Mutating a nanobody against a helix-turn-helix protein

The target is a DNA-binding helix-turn-helix protein from unclassified Erysipelotrichaceae: MRQRTKHPATELTGMKLRELREKAGMTLRELANRSMIDFTYIKKIELGVSDPSIITLDILLQAMDLNLQDFFDSEYEYNFLQIEGNSEKNDI

The starting nanobody, numbered sequentially along its chain, is: QVQLVESGGGLVQPRGSLRLSCAASGFTESIKYESWYRQAPGKEREMVSTIGGRRGLTNYSDSVKGRFTISRDNAKNTVYLHMNSLKPEDTAVYYCNAWGFSGSPWGQGTQVTVSS

Predicted structure:
């Protein structure tokens, strides 16, 4: 039953992270080397397969000369109307 | 708005050196990355080097690593590209770019020609 489906927020975060890495002029390998985060894990984050912790996201951004404030500046909408855990509703 | 003015291009002999300048004016606080790109005749524009606006972290394409150095003078709002050990294949129009979330203006370009 436990499943790691792509959440819209994770997909948007991964897409934005990839775009920022490309604007920084960095390959995945260069980002991995500078952040000391596993190459495969970064790739999964960019593809929206893995949900990075806020600390992991900050480490990646700092390696690209950015911070969390830069990242969440509103270029993309993080407004999905989906609430995790909502499946436990006792409406019946 | 950000405006960019490149200068320092010219004709140079192989193994020579040049320094390109990109002076930025306007709302420069919005800049996240400043970059040099180049475009040779009949080729696509390619990234040469990038410098970050916060701590000045630098990145280089493989074709220029060890020969080119990007630097920034914050007091002058100017980014430099120090080009050493120049080769005929470095011949191109060099463009400065300032990328941020509010826009990505380009300079008009400066010609660098390395004689063969």
């Amino acid at each position: 039953m436990r499943q790691r489906t792509k959440h819209p927020a994770t997909e948007l975060t991964g897409m934005k992270l990839r775009e920022l890495r490309e604007k920084a002029g960095m390959t995945l390998r260069e980002l991995a080397n500078r952040s000391m985060i596993d190459f495969t894990y970064i790739k999964k984050i960019e593809l929206g397969v893995s949900d990075p912790s806020i600390i992991t996201l900050d480490i990646l951004l700092q390696a690209m000369d950015l911070n969390l404030q830069d990242f969440f500046d509103s270029e993309y909408e993080y407004n999905f109307l989906q609430i995790e855990g909502n499946s436990e509703k006792n409406d019946i | 708005q950000v405006q960019l003015v490149e200068s320092g291009g010219g004709l140079v002999q192989p193994r020579g050196s040049l320094r390109l300048s990109c002076a930025a004016s306007g709302f420069t606080e919005s800049i996240k990355y400043e970059s040099w790109y180049r475009q040779a005749p009949g080729k696509e524009r390619e990234m040469v080097s990038t410098i970050g606006g916060r701590r000045g972290l630098t990145n280089y394409s493989d074709s220029v690593k060890g020969r080119f150095t990007i630097s920034r003078d914050n007091a002058k709002n100017t980014v430099y590209l120090h080009m050493n050990s120049l080769k005929p294949e470095d011949t191109a129009v060099y463009y400065c770019n300032a990328w941020g979330f509010s826009g990505s203006p380009w300079g008009q370009g400066t010609q660098v020609t390395v004689s063969s």

All structures and binding effects here are computed, and only experiments could confirm them.

Does R54W with T58W undermine what the starting design, the first parent, already does well? Yes, predicted binding falls sharply. In the binder's CDR2 loop, Arg54 lies against the target's Asp65, Leu66 and Asn67, while the Thr58 backbone hydrogen-bonds to target Arg34. The variant has no reliable placement on the target. Two bulky indoles may crowd the loop, but their effects cannot be separated.

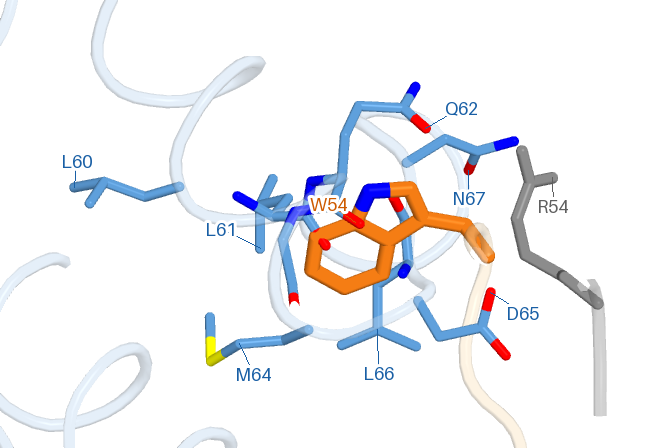
R54W overlaid on the parent's pose near target Asp65, Leu66 and Asn67, with the old side chain gray, the new one orange and target residues blue. Here and below, any dashes link polar atoms that lie close in one sampled model; the text counts only contacts that most of the models share.

Does T50I with T58R leave binding unchanged? No, computed binding drops steeply, and no dependable complex emerges. The binder's Thr50, in CDR2, rests against target Ala24, where the larger isoleucine may not fit. Arginine at 58 could also be repelled by target Arg34. The parent stays.

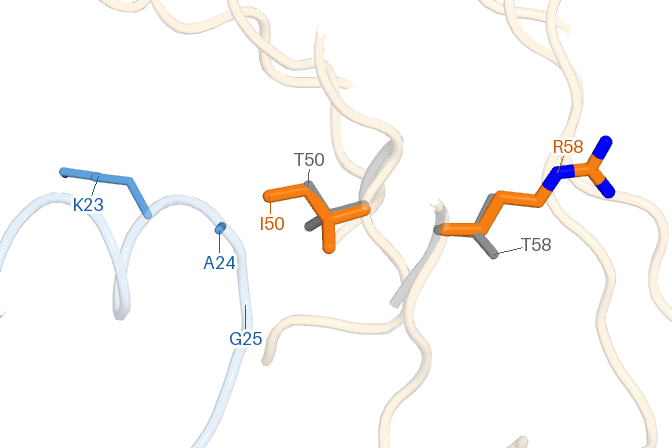
T50I and T58R overlaid on the parent's pose beside target Lys23, Ala24 and Gly25.

How would you characterise the outcome of W99E? Predicted binding is impaired. The binder's CDR3 Trp99 covers Leu20 and Lys23 on a target helix. Glutamate forms a salt bridge with Lys23 but gives up Leu20, as does the binder's Phe101, and binder Lys32 switches its salt bridge from target Asp70 to Asp73. A charge pair seems a poor trade for covering that hydrophobic leucine.

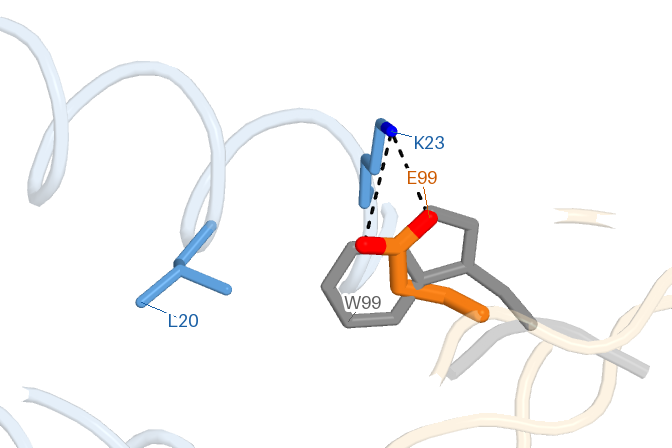
W99E beside target Leu20 and Lys23.

What effect does Y33L with T58Q have on affinity? Modelled affinity decreases. The binder's CDR1 Tyr33 touches target Lys23, Ala24 and Leu66 and hydrogen-bonds to the Met64 backbone. Leucine keeps only Ala24 and Leu66, while Gln58 merely grazes target Arg34, losing the backbone hydrogen bond. The binder's Arg54 and Phe101 shed contacts too. Either mutation could be responsible, and both are dropped.

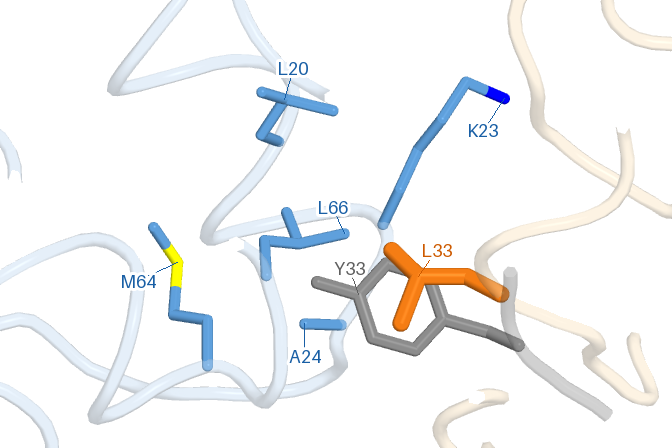
Y33L among target Leu20, Lys23, Ala24, Met64 and Leu66.

If the R55S variant were made, would it lose grip on the target? Yes, its grip is expected to loosen. The binder's CDR2 Arg55 hydrogen-bonds to target Gln62 and forms a salt bridge with Asp65. Serine still hydrogen-bonds to Asp65 but no longer reaches Gln62, and binder Gly56 loses its backbone bond to Asp65. The neighbouring Arg54 takes over the salt bridge, apparently without making up the loss.

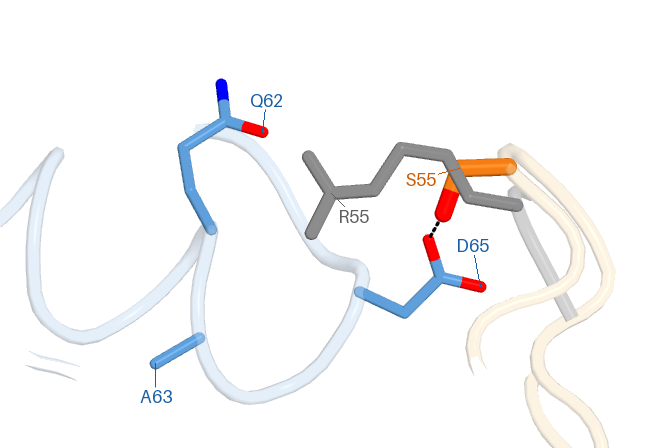
R55S beside target Gln62, Ala63 and Asp65.

Does G52N with F101L weaken binding? Yes, greatly in the prediction, which gives no trustworthy binding arrangement. The binder's CDR2 Gly52 just brushes target Asp65, and its CDR3 Phe101 lies against Leu20 and Asp70. Asparagine may crowd the loop, or leucine may cover less than the ring does; this trial cannot say which.

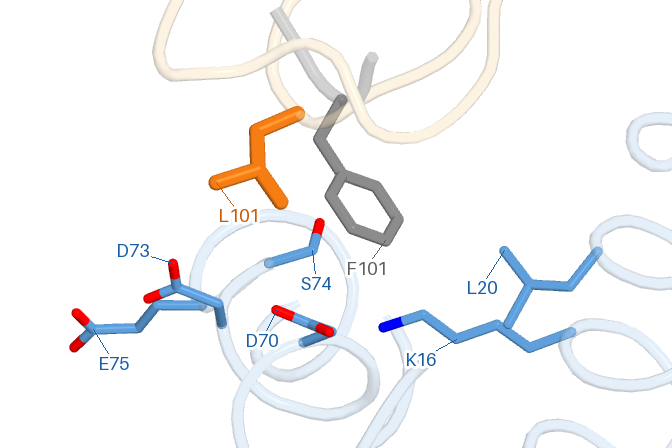
F101L near target Lys16, Leu20, Asp70 and Asp73.

Do Y33D, L57F and N59Y together undermine the parent's hold? Yes, predicted binding is far poorer, with no settled position for the binder. Its Tyr33 becomes a charged residue at a largely nonpolar patch. In CDR2, rings replace Leu57, which touches target Asp65, and Asn59, which hydrogen-bonds to target Arg34 and the Ala24 backbone. No single mutation can be blamed.

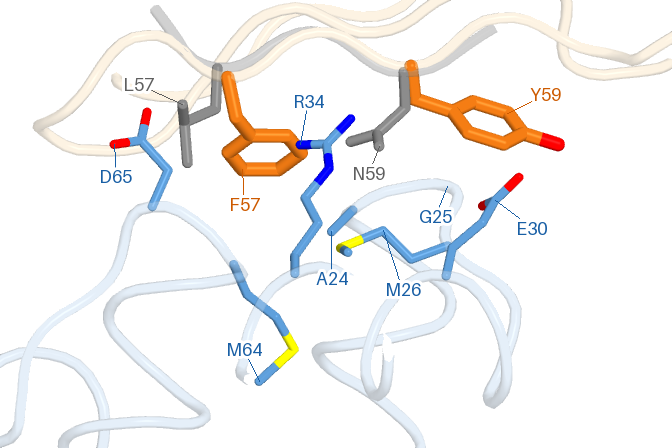
N59Y and L57F overlaid on the parent's pose near target Ala24, Arg34 and Asp65.

Does L57I leave binding unchanged? Yes, computed binding is about the same. At binder position 57, isoleucine rests against target Asp65 just as leucine does, so the branching of the side chain seems to matter little. The parent keeps Leu57.

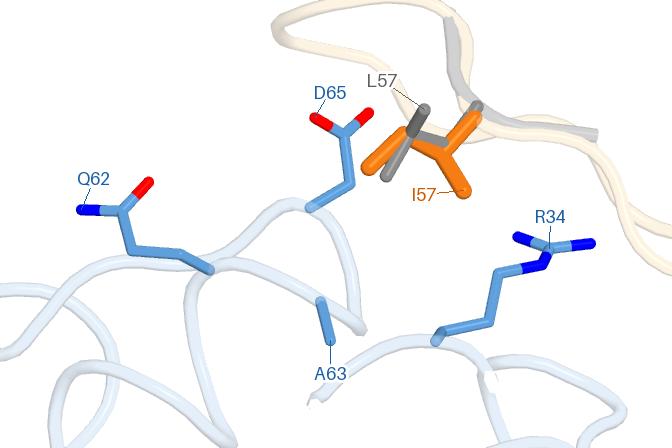
L57I near target Arg34, Gln62 and Asp65.

How would you describe the outcome of W99F? Predicted binding improves, and this variant becomes the parent. The binder's Phe99 covers target Leu20 and Lys23, as tryptophan did. The smaller ring may sit more comfortably on this hydrophobic surface, although the unchanged contacts do not explain the gain.

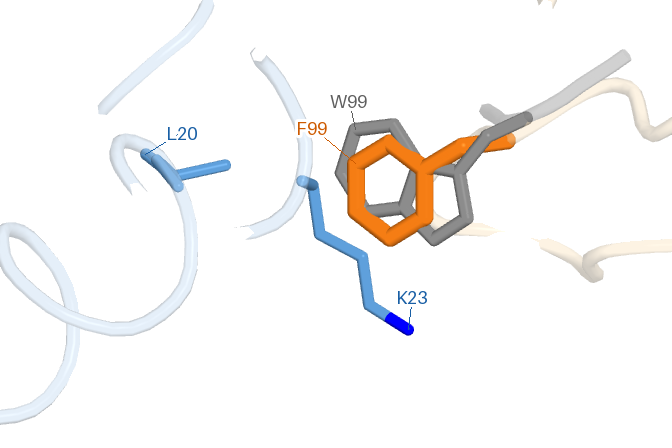
W99F beside target Leu20 and Lys23.

How does T50I with R54K affect affinity? Modelled affinity decreases greatly, and the complex becomes uncertain. Lysine keeps the charge of binder Arg54 but lacks its flat guanidinium group, which may matter along target Asp65 to Asn67. T50I, next to target Ala24, has now appeared in two much poorer variants, making it a suspect, though it is never tested alone.

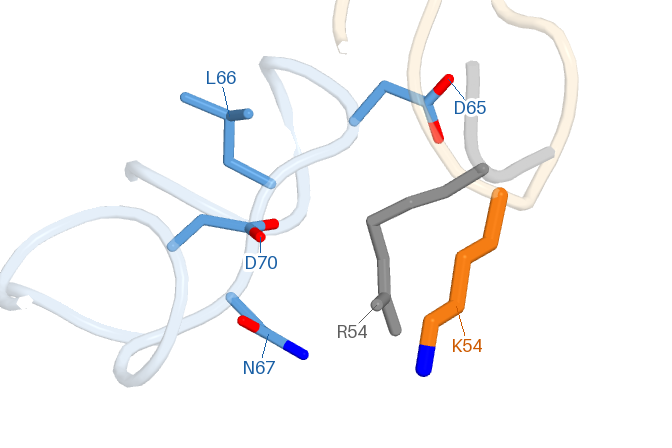
R54K overlaid on the parent's pose beside target Asp65, Leu66, Asn67 and Asp70.

Would a variant with Y33F, E34T and L57Y lose grip on the target? No, its grip is predicted to tighten, and all three mutations carry forward. The binder's Phe33 gives up the hydrogen bond to the target's Met64 backbone but adds Leu20 to its contacts. In this parent, Leu57 touches target Arg34, Met64 and Asp65; tyrosine leaves Met64, reaches Ala24 and Met26, and hydrogen-bonds to the Ala24 backbone. Binder position 34, in CDR1, has no lasting contact before or after. Broader ring contacts plausibly help, but the credit belongs to the set.

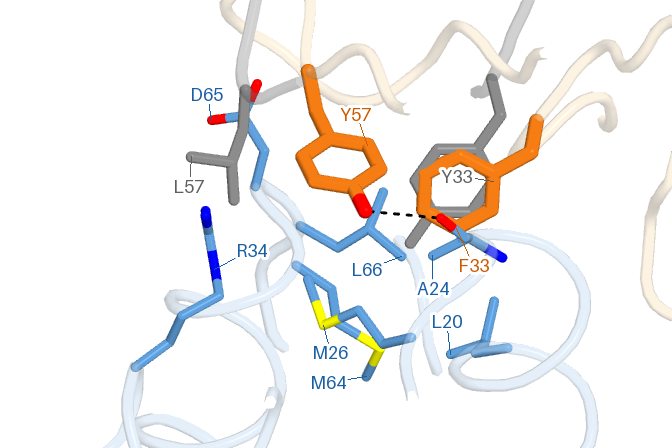
L57Y and Y33F among target Leu20, Ala24, Met26, Arg34, Asp65 and Leu66.

Does S30G with S104D weaken binding? No, it strengthens predicted binding, giving a new parent. The binder's CDR3 Ser104 hardly reaches target Lys23, whereas aspartate forms a salt bridge with it. Binder position 30, in CDR1, only grazes target Asp73 either way, and Asn59 loses a contact with target Gly25. The salt bridge is the likelier cause, though not isolated. Unlike W99E, this adds a charge while keeping the ring over Leu20.

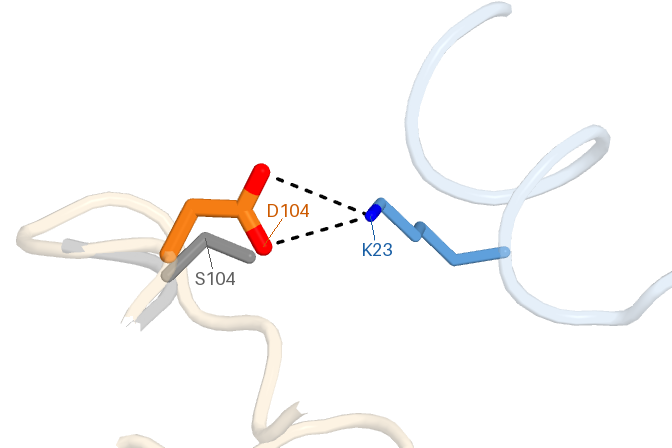
S104D beside target Lys23.

Does F33I undermine what the parent does well? Yes, computed binding suffers badly, and no convincing complex remains. The binder's Phe33 spans target Leu20, Lys23, Ala24 and Leu66. Isoleucine is hydrophobic too, but its shorter, branched shape probably cannot fill the same space.

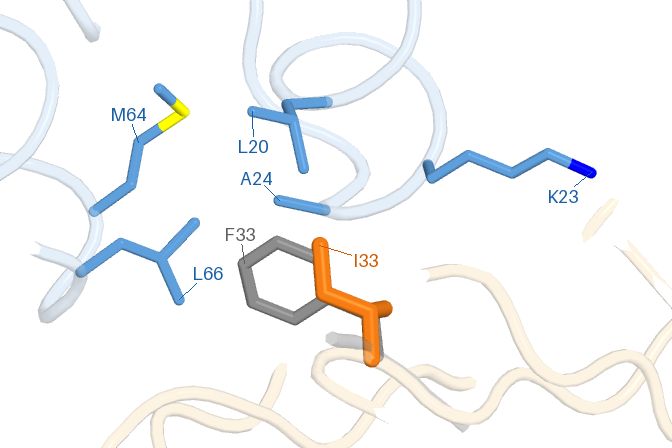
F33I among target Leu20, Lys23, Ala24, Met64 and Leu66.

Does G52L leave binding unchanged? No, predicted binding goes down sharply, leaving the binder's placement in doubt. Its Gly52 makes only glancing contact with target Asp65, yet changing it alone is very costly. The loop may need glycine's backbone freedom or lack room for a side chain, which would also fit the variant carrying G52N.

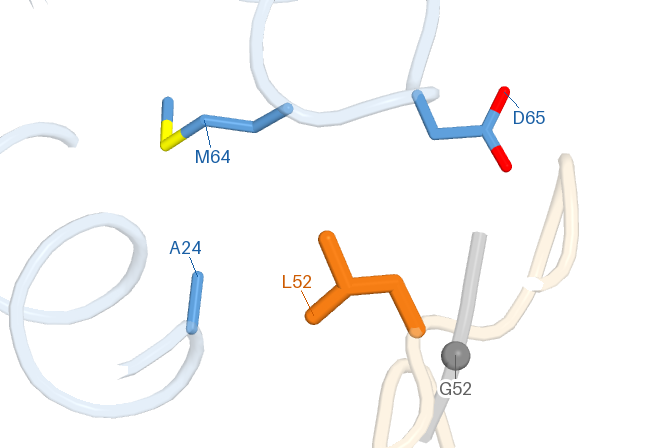
G52L overlaid on the parent's pose near target Ala24, Met64 and Asp65.

How would you characterise the outcome of F33M? Modelled binding is severely impaired, with no credible bound arrangement. Methionine is long and flexible, yet cannot stand in for the binder's Phe33 between target Leu20, Ala24 and Leu66. Together with the isoleucine and leucine variants, this suggests that the site prefers a flat aromatic ring.

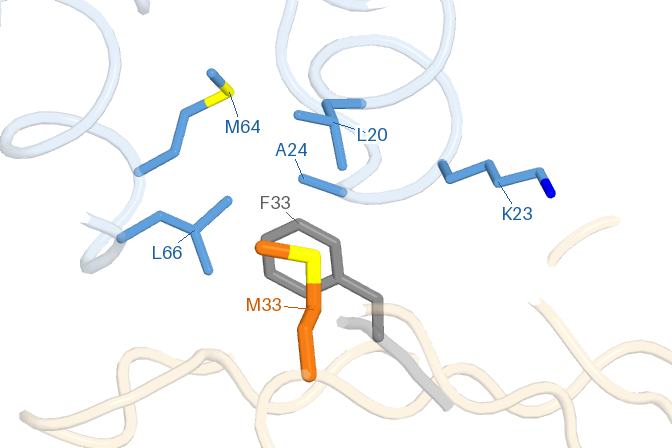
F33M among target Leu20, Lys23, Ala24, Met64 and Leu66.

What does F101D do to affinity? Predicted affinity decreases greatly. In this parent, the binder's Phe101 rests against target Lys16, Leu20 and Phe71. Aspartate abandons them, touching Ser74 and sitting near the like charge of Asp73. Binder Lys32 gains a salt bridge with target Asp70 but loses a hydrogen bond to its backbone. Lost hydrophobic contact and charge repulsion probably both contribute.

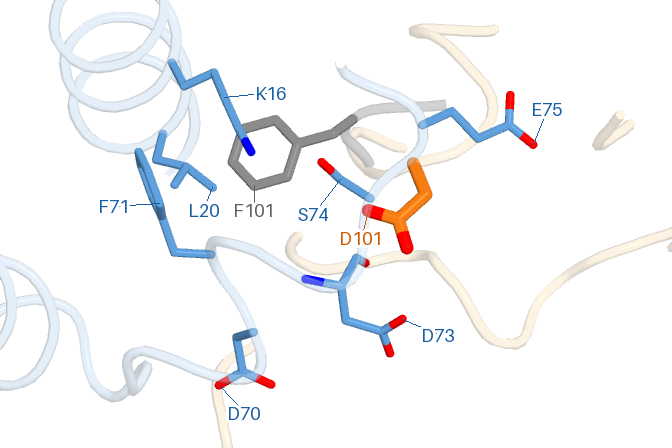
F101D near target Lys16, Leu20, Phe71, Asp73 and Ser74.

If the G100S variant were made, would it lose grip? No, its computed grip stays about the same. Binder position 100 sits between the two CDR3 phenylalanines, but neither glycine nor serine steadily touches the target, which may explain the tolerance. The parent keeps Gly100.

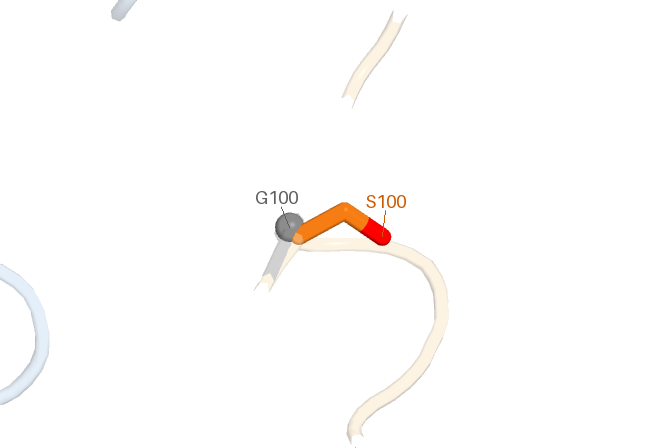
G100S, with no target residue close enough to be drawn.

Does Y57M with F99Y weaken binding? Yes, according to the prediction. The binder's Met57 touches only target Met64 and Asp65, giving up tyrosine's hydrogen bonds and its contacts with Ala24, Met26 and Arg34. Binder Tyr99 keeps the ring's contacts and adds a hydrogen bond to target Glu19, while Phe33 loses target Leu66. The losses at 57 look the likelier cause, but the mutations are not separated, and neither is kept.

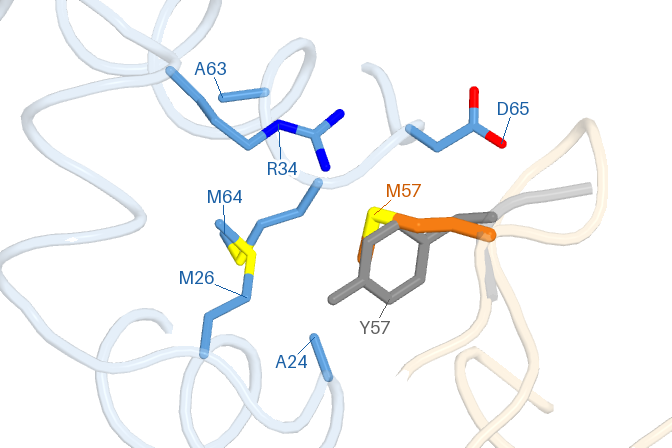
Y57M near target Ala24, Met26, Arg34, Met64 and Asp65.

The best design overall carries S30G, Y33F, E34T, L57Y, W99F and S104D. It has a confidently modelled interface and is predicted to bind far better than the start: QVQLVESGGGLVQPRGSLRLSCAASGFTEGIKFTSWYRQAPGKEREMVSTIGGRRGYTNYSDSVKGRFTISRDNAKNTVYLHMNSLKPEDTAVYYCNAFGFSGDPWGQGTQVTVSS

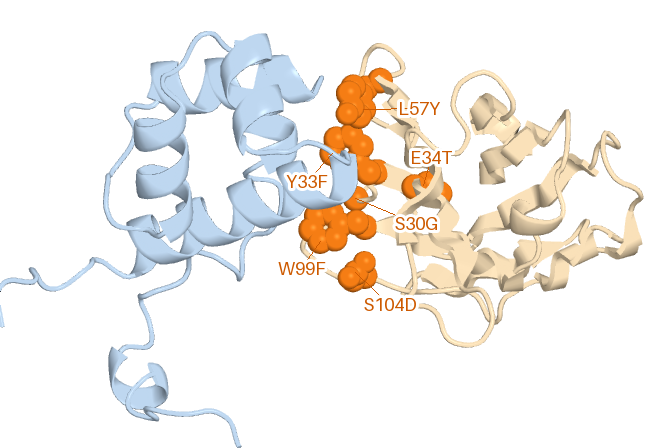
The final complex, with the target pale blue, the binder pale orange and side chains that differ from the start as orange spheres.

Against this target, the predictions favor aromatic rings over the patch around Leu20, Ala24 and Leu66. That means phenylalanine at binder positions 99 and 101 and a ring at 33, where the best design also has phenylalanine. Tyr57 extends the interface to target Met26 and Arg34, though its benefit is seen only alongside other mutations.

Around this core, the predictions favor matched polar groups: binder Arg55 at target Gln62 and Asp65, and probably Asp104 at Lys23. The binder's Lys32 and Arg54 pair with target Asp73 and Asp70, while the CDR2 backbone hydrogen-bonds to Asp65, with glycine preferred at 52.

The predictions argue against nonaromatic side chains at 33, acids at 99 or 101, bulk at 52 and a short side chain at 55. Changes at 50, 54, 58 and 59 also call for caution, although they fare poorly only in combinations and are never tested alone.